# Fitting a minibinder to a helical surface of a ZAD protein

A helix that exposes leucines and phenylalanines among arginines and amides poses a mixed chemical problem: a partner must cover the nonpolar groups without stranding their polar neighbors. The ZAD domain-containing protein from Cellia presented such a surface to an 88-residue minibinder with four helices.

Target sequence: MSTAAMDVEARNAGRDTRCRLCLKKIEIAQTAGIDLLENQDINRLLLDVYRVEVLQTDEGPTMICVPCYSLLVHYYKLRIRCLSLRKNFRLNQSVLLAQINAFRGKN

Starting binder sequence: MEELKKEIEEIQSDEDSDDKKVLKEVLEAYIKVLKKMLKDLDDDDDDDDEDFKEFKNELRQQLSILKQMLSLGIDDSILDKLVKILKD

This is the structural model for those sequences.
């Protein structure tokens, strides 16, 4: 018996098989779920986007389904784009404010 | 920053323009920058992200105020309102 097959079965034994985000049951045989305890980069992403920290001591679900993972990645990309646009917006505001102040100083 | 600054440099290259005309053209350039940002954001029609929605509303609010200010003419009262908004 391969050690990899036993590790997957042992990790899933007695485990809550629902998605942490949508609470729908994940069909483990299709490997459709993402184990947040084994994927710390994705767990960090969950913390960054939703402010949710998933720990080994949690009593609830510690997996997410692929659709929720795709949505998580989507919102992270939007957040990064929004932050960049907000920074550019604030720089343009600063430039305009300087022009208004210069105008008022002359007049 | 680079977009508005470039537009301002083109406006200021006309050394014979009076200060009020220059400021009006700067405000129009700023509106143009905001409209471009809003168009870029609106191209994501099915975007339900609350942070993007909030940002779009902020842009629309500033555009409305700026257009109203240009319509009413530039005076100290209107500039005070604009400065207050920009410092937020």
């Amino acid at each position: 018996m391969s050690t990899a097959a036993m590790d997957v079965e042992a990790r899933n034994a007695g485990r809550d098989t629902r998605c942490r985000l949508c609470l729908k049951k994940i069909e483990i045989a299709q490997t459709a779920g993402i184990d947040l305890l084994e994927n710390q980069d994705i767990n960090r992403l969950l913390l960054d986007v939703y402010r949710v920290e998933v720990l080994q001591t949690d009593e609830g679900p510690t997996m997410i389904c692929v659709p929720c993972y795709s949505l998580l990645v989507h919102y992270y990309k939007l957040r990064i784009r929004c932050l960049s646009l907000r920074k550019n917006f604030r720089l343009n505001q600063s430039v305009l404010l300087a022009q208004i102040n210069a105008f008022r100083g002359k007049n | 920053m680079e977009e508005l600054k470039k537009e301002i440099e083109e406006i200021q290259s006309d050394e014979d323009s009076d200060d009020k005309k220059v400021l009006k053209e700067v405000l129009e350039a700023y509106i143009k920058v905001l409209k471009k940002m809003l168009k870029d954001l609106d191209d994501d029609d099915d975007d339900d992200d609350e942070d993007f929605k909030e940002f779009k509303n902020e842009l629309r609010q500033q555009l409305s105020i700026l257009k109203q200010m240009l319509s009413l003419g530039i005076d100290d009262s209107i500039l005070d309102k604009l400065v207050k908004i920009l410092k937020d």

All structures and binding outcomes here were computed, and none was tested by experiment. Each mutant was made from, and compared with, the best design up to that point, called the reference. Mutations always refer to the binder.

## The helical contacts

Binding computed for Y30F was essentially unaltered, and the starting design remained the reference. In binder helix 2, both tyrosine and phenylalanine packed against target N92, Q93 and L96, suggesting that the hydroxyl contributed little.

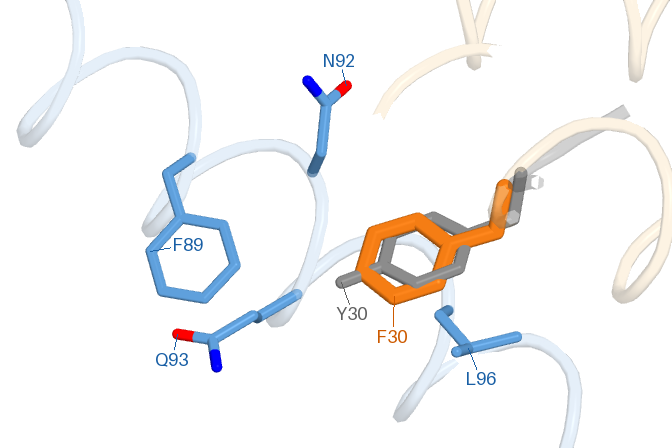
Y30F beside target F89, N92, Q93 and L96, with the old side chain gray, the new one orange and the target residues blue. These views use one predicted model apiece and draw its polar contacts as dashes; only those that persist from model to model count as bonds in the text.

With K87Q, the predicted interaction was likewise unaffected. The lysine near the end of helix 4 had rested on target L97, whereas glutamine only grazed it. That peripheral contact appeared dispensable.

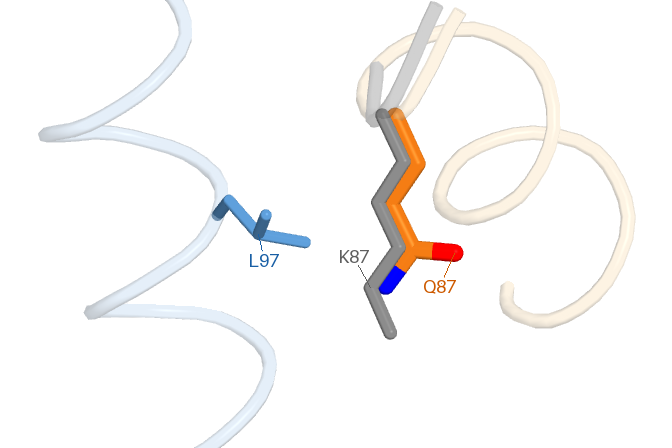
K87Q beside target L97.

Set against the reference, D76E was predicted to bind about equally well. Either acid in helix 4 formed a salt bridge with target R104, whose flexible side chain presumably accommodated the extra methylene.

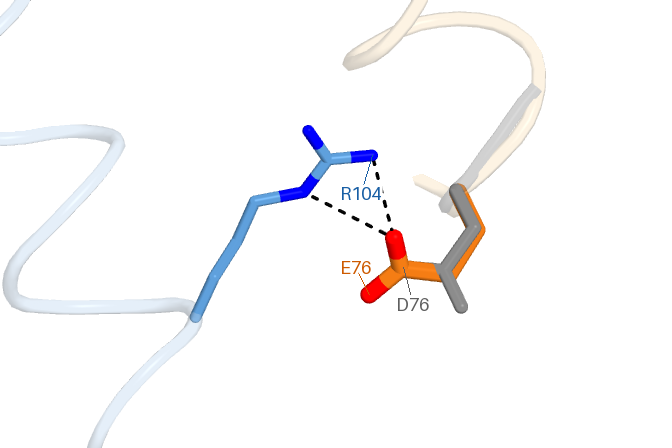
D76E beside target R104.

In models of the complex, the mutant combining D19E, Y30F and F55I bound far less favorably, with no reliable placement on the target. Binder D19 had touched target F103 and hydrogen-bonded to N107, while F55 in helix 3 had spanned target C82, L85, R86 and F89. Since Y30F alone was tolerated, suspicion fell on the other two mutations, but their effects were not separated.

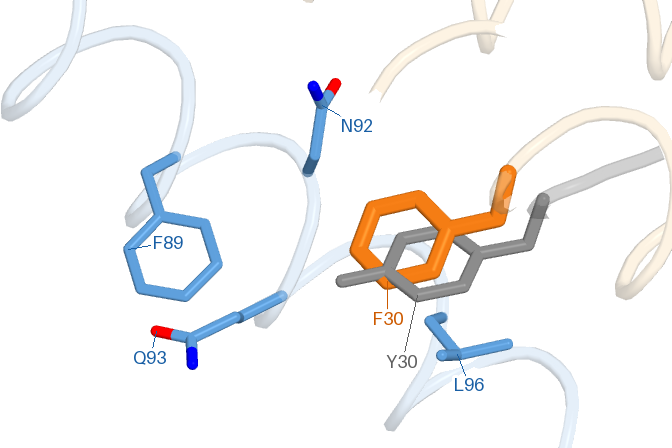
Y30F beside target F89, N92, Q93 and L96.

## The acidic loop and its flanking helices

Predicted binding under D40E, D46F and K87Q together was improved, and this mutant became the reference. At the end of helix 2, D40 had scarcely reached target R81; E40 made a backbone hydrogen bond with it and packed on target L85. In the loop, D46 had lacked a steady partner, whereas F46 lay against target L78 and R81. Q87 retained contact with target L97.

Binder D45 also reached target H74 and Y75, although salt bridges from binder D44 and E58 were lost. Added nonpolar coverage was a plausible benefit, but this comparison could not assign credit to one mutation.

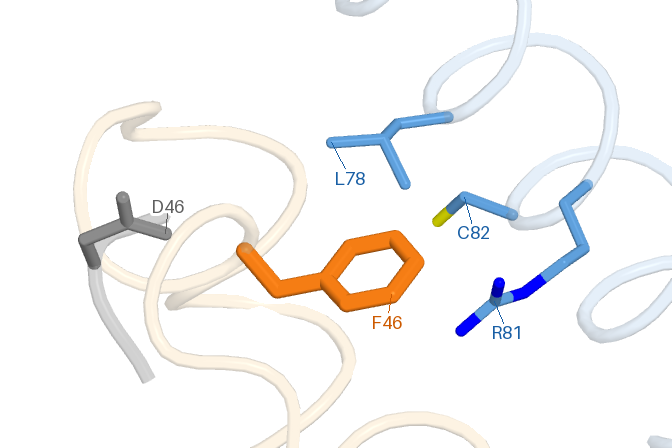
D46F beside target L78, R81 and C82, with the earlier binder superimposed on the mutant's pose.

The computed result for K5A, K20E and Y30F together was about the same binding, so they were not kept. In helix 1, A5 gave up the lysine's contact with target V95, and in helix 2, E20 largely withdrew from target F103. F30 kept the tyrosine's partners. New packing by binder I74 and L79 may have offset the losses.

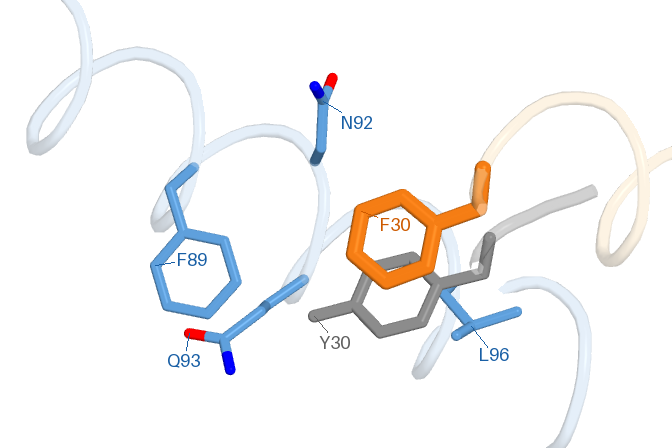
Y30F beside target F89, N92, Q93 and L96.

The predicted interaction benefited from F52K, which was carried into the new reference. The phenylalanine in helix 3 had packed on target R79 and C82; lysine touched only C82. Meanwhile, binder E40 exchanged its backbone hydrogen bond for a salt bridge with target R81, and binder L41 gained contact with C82. Removing the ring may have let these neighbors settle more favorably, since lysine itself formed no salt bridge with the target.

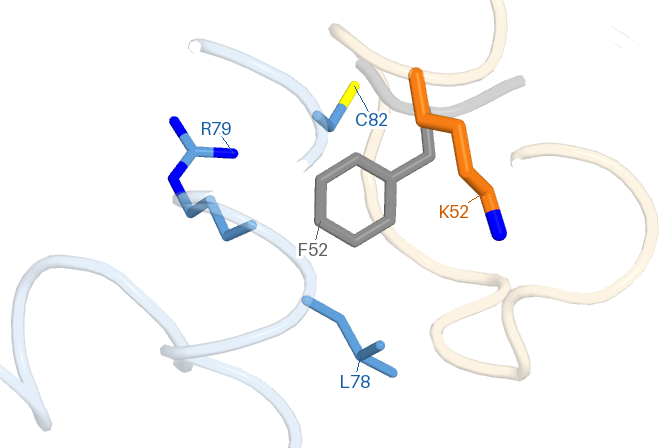
F52K beside target L78, R79 and C82.

Compared with this reference, the mutant carrying L34Q, D44Q and Q62E was predicted to bind similarly and was set aside. Q34 in helix 2 and E62 in helix 3 kept their positions' packing on target F89 and added hydrogen bonds to target N92 and Q93, respectively. Loop residue Q44 still touched target L78. The new bonds brought no net gain, perhaps because polar groups must give up water to form them.

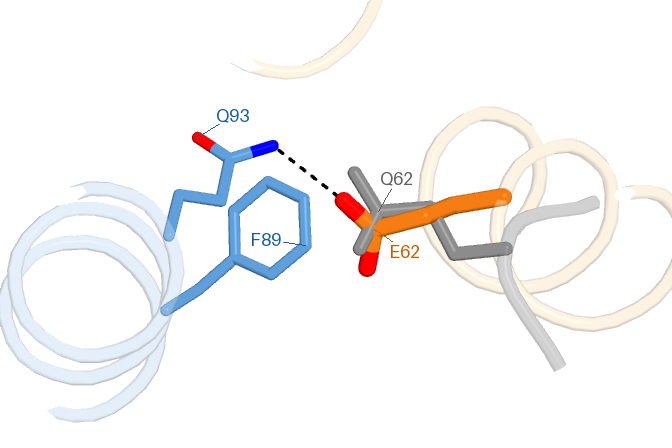
Q62E beside target F89 and Q93.

F46D bound far less favorably in the models, which gave no dependable pose. By this stage, the binder's loop phenylalanine lay against target V49, Y75, L78 and R79. A small, charged aspartate could not supply comparable nonpolar surface, and a nearby arginine was apparently no compensation.

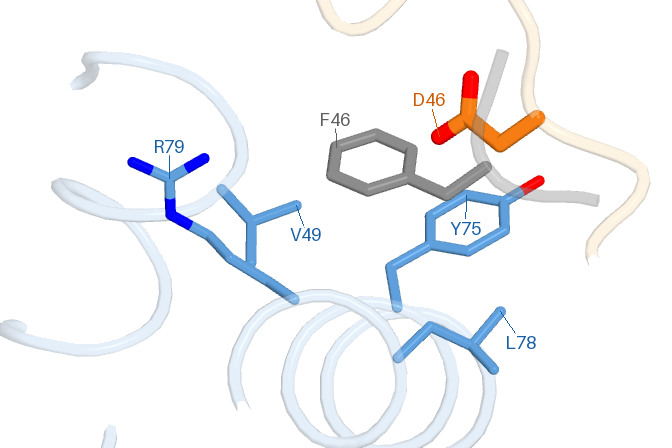
F46D overlaid on the reference pose, beside target V49, Y75, L78 and R79.

## Helix 2 and the adjoining loop

Predicted binding was impaired by L27F, Y30S and D51W together. In helix 2, F27 added target I100 to the leucine's contact with L96, while S30 hydrogen-bonded to target N92 and kept L96 but lost Q93. In helix 3, W51 packed on target C82, sacrificing the aspartate's salt bridge to R79 and backbone hydrogen bond to R86. Losing the ring at 30 or the charge at 51 could have been costly, but neither was tested alone.

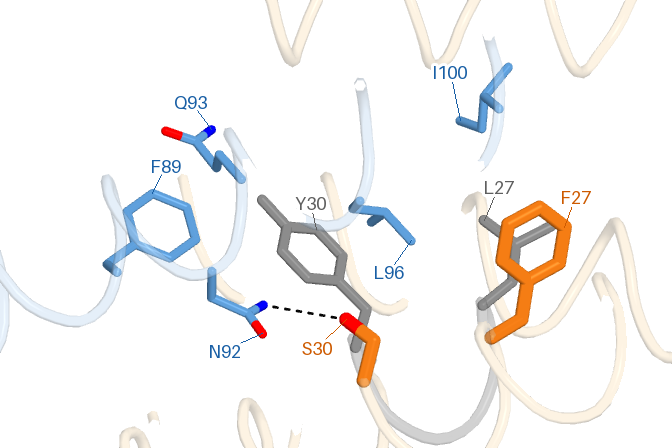
Y30S and L27F beside target F89, N92, Q93, L96 and I100.

Tighter binding was computed for M37Y, which became the reference. Methionine in helix 2 had packed on target N88 and F89. Tyrosine kept both, reached target L85 and hydrogen-bonded to target N92, with no contact changes elsewhere. A broad ring with a polar tip seemed well matched to this patch of hydrocarbons and amides.

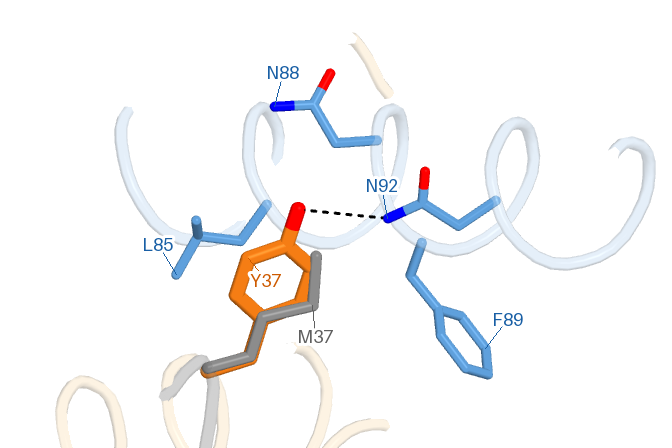
M37Y beside target L85, N88, F89 and N92.

The modelled interaction suffered with E40K. Lysine still packed on target L85 and made a backbone hydrogen bond with target R81, but the glutamate's salt bridge to that arginine was gone, as was the hydrogen bond from binder Y37 to target N92. Placing a positive charge beside arginine was the likely liability.

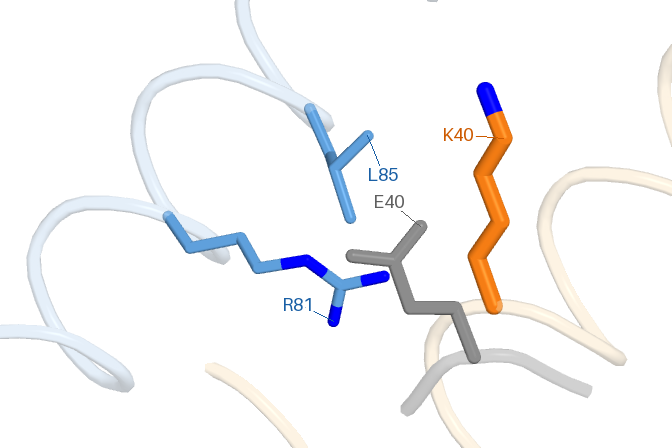
E40K beside target R81 and L85.

Relative to the reference, D44H was also predicted to bind more weakly. Both loop residues touched target L78, so the direct contact did not explain the difference. However, salt bridges from binder D49 and D51 to target R79, and from binder E54 to target R86, disappeared. Because glutamine at 44 had been tolerated within a combination, histidine's shape may have mattered more than the lost charge.

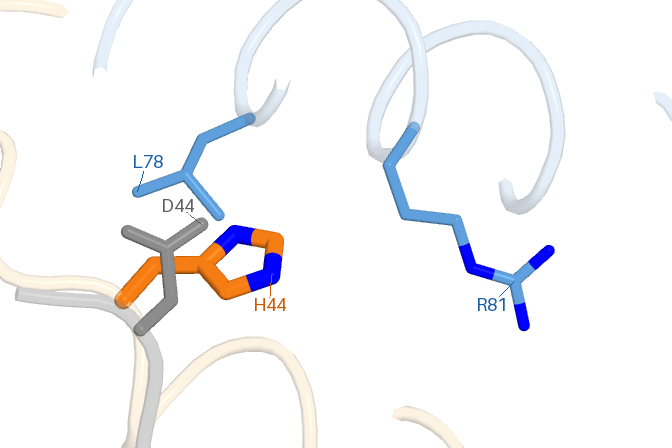
D44H beside target L78 and R81.

## The ends and edges of the interface

In the modelled complex, D19E, L79F and L82A together bound far less favorably, and no trustworthy pose emerged. Binder D19 had packed on target F103 and paired with K106. In helix 4, L79 had covered target F103 and R104, and L82 had covered I100. Enlarging one leucine while shrinking the other may have spoiled the fit. D19E had now appeared in two sharply weaker predictions, though never alone.

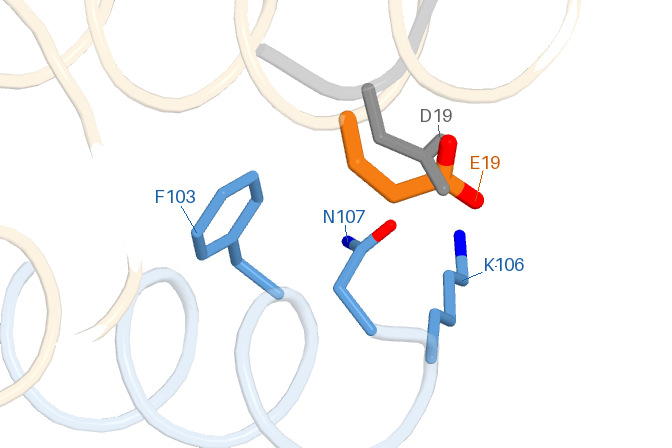
D19E overlaid on the reference pose, beside target F103, K106 and N107.

Predicted binding under F46H was severely impaired, leaving the binder without a well-defined pose. The loop phenylalanine had packed on target V49, Y75 and R79. Histidine retained an aromatic ring, but a smaller and more polar one, suggesting that aromaticity alone was insufficient.

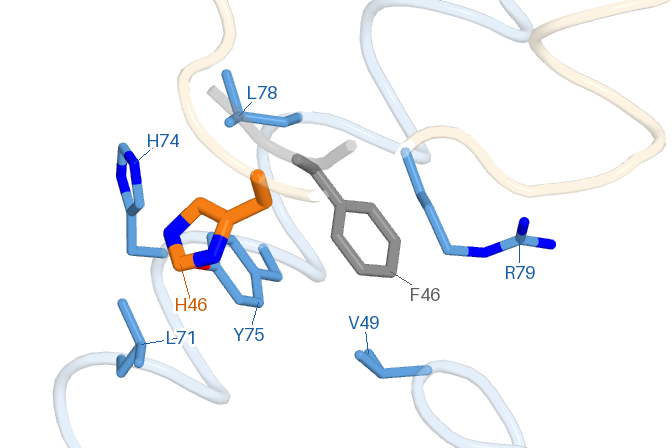
F46H overlaid on the reference pose, beside target V49, L71, H74, Y75, L78 and R79.

Much weaker binding was computed for F46Q too, again without a reliable pose. A neutral, flexible amide did not replace the ring against target V49, Y75 and R79. Taken with aspartate and histidine, this pointed to a need for hydrophobic bulk.

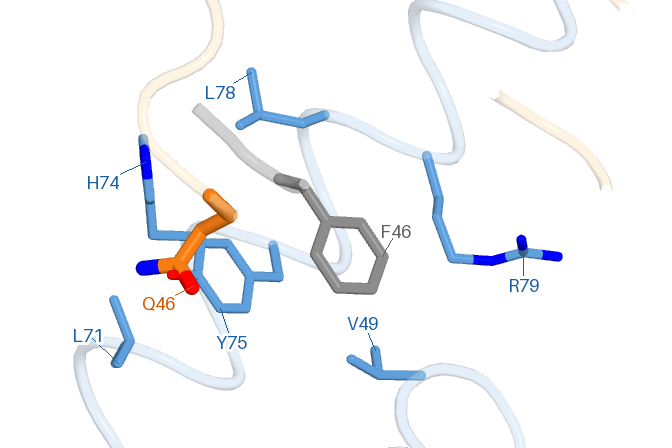
F46Q overlaid on the reference pose, beside target V49, L71, H74, Y75, L78 and R79.

The predicted interaction suffered greatly with M1F. The binder's terminal methionine had packed on target L91 and made a backbone hydrogen bond with N92; phenylalanine touched only target N88. Binder L23, L27 and E40 also lost packing contacts. The rigid ring may have shifted the binder, although these changes only partly explained so large an effect.

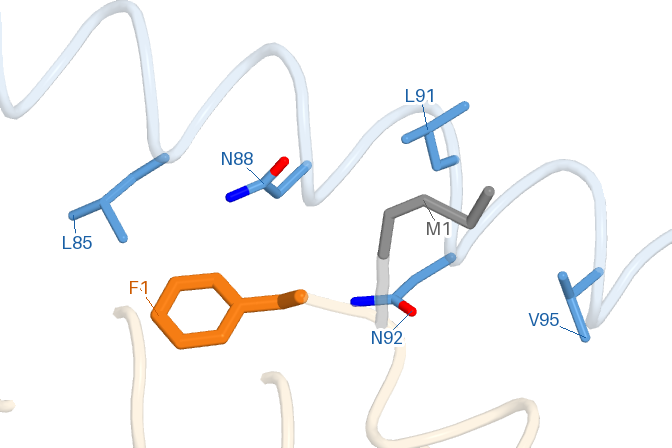
M1F beside target L85, N88, L91, N92 and V95.

Measured only by prediction, L23F bound about as well as the reference and was not adopted. Either residue in helix 2 packed on target I100 and F103. Elsewhere, gains around target F89 and L78 accompanied losses at Q99, F103 and L96, so the larger side chain appeared to redistribute contacts without net benefit.

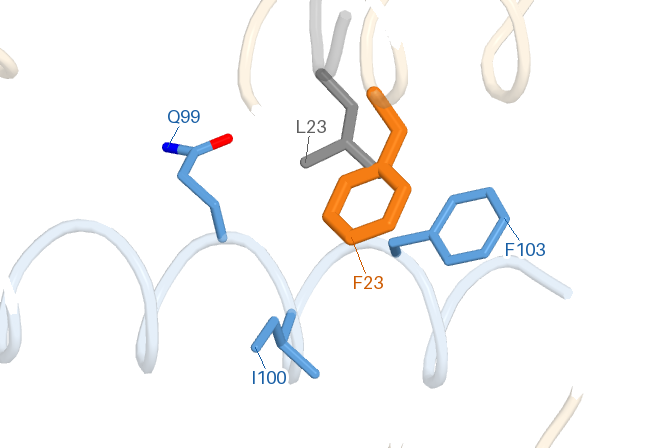
L23F beside target Q99, I100 and F103.

## What the target surface favors

The best design was the reference established by M37Y, which also carried D40E, D46F, F52K and K87Q. It was predicted to bind far better than the starting design, with a confidently modelled interface.

Final binder sequence: MEELKKEIEEIQSDEDSDDKKVLKEVLEAYIKVLKKYLKELDDDDFDDDEDKKEFKNELRQQLSILKQMLSLGIDDSILDKLVKILQD

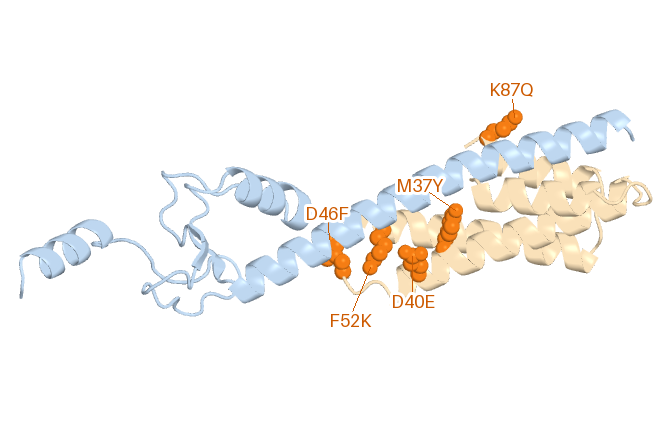
The final complex, with the target pale blue, the binder pale orange and the side chains that differ from the start shown as orange spheres.

The predictions favored a large hydrophobic residue at binder position 46, against target V49, Y75 and R79, and tyrosine at 37, covering target L85, N88 and F89 while hydrogen-bonding to N92. Binder L34, F55 and L59 also surrounded target F89, while L23, L27, Y30, L79, L82, V83 and L86 covered the stretch formed by target L96, L97, I100 and F103. Most of these were not varied alone, but phenylalanine was tolerated at 23 and 30.

Around this packing, the models favored acids facing the target's arginines: binder E40 with R81, D49 and D51 with R79, E54 and E58 with R86, and D76 and D80 with R104. Position 76 accepted either acid, 87 accepted lysine or glutamine, and 52 did better with lysine than phenylalanine.

The predictions argued against polar residues at 46, a positive charge at 40, histidine at 44 and phenylalanine in place of the terminal methionine. They also gave reason for caution, from combined mutations only, in altering D19, D51, F55 or the leucines at 79 and 82, or in removing the ring at 30.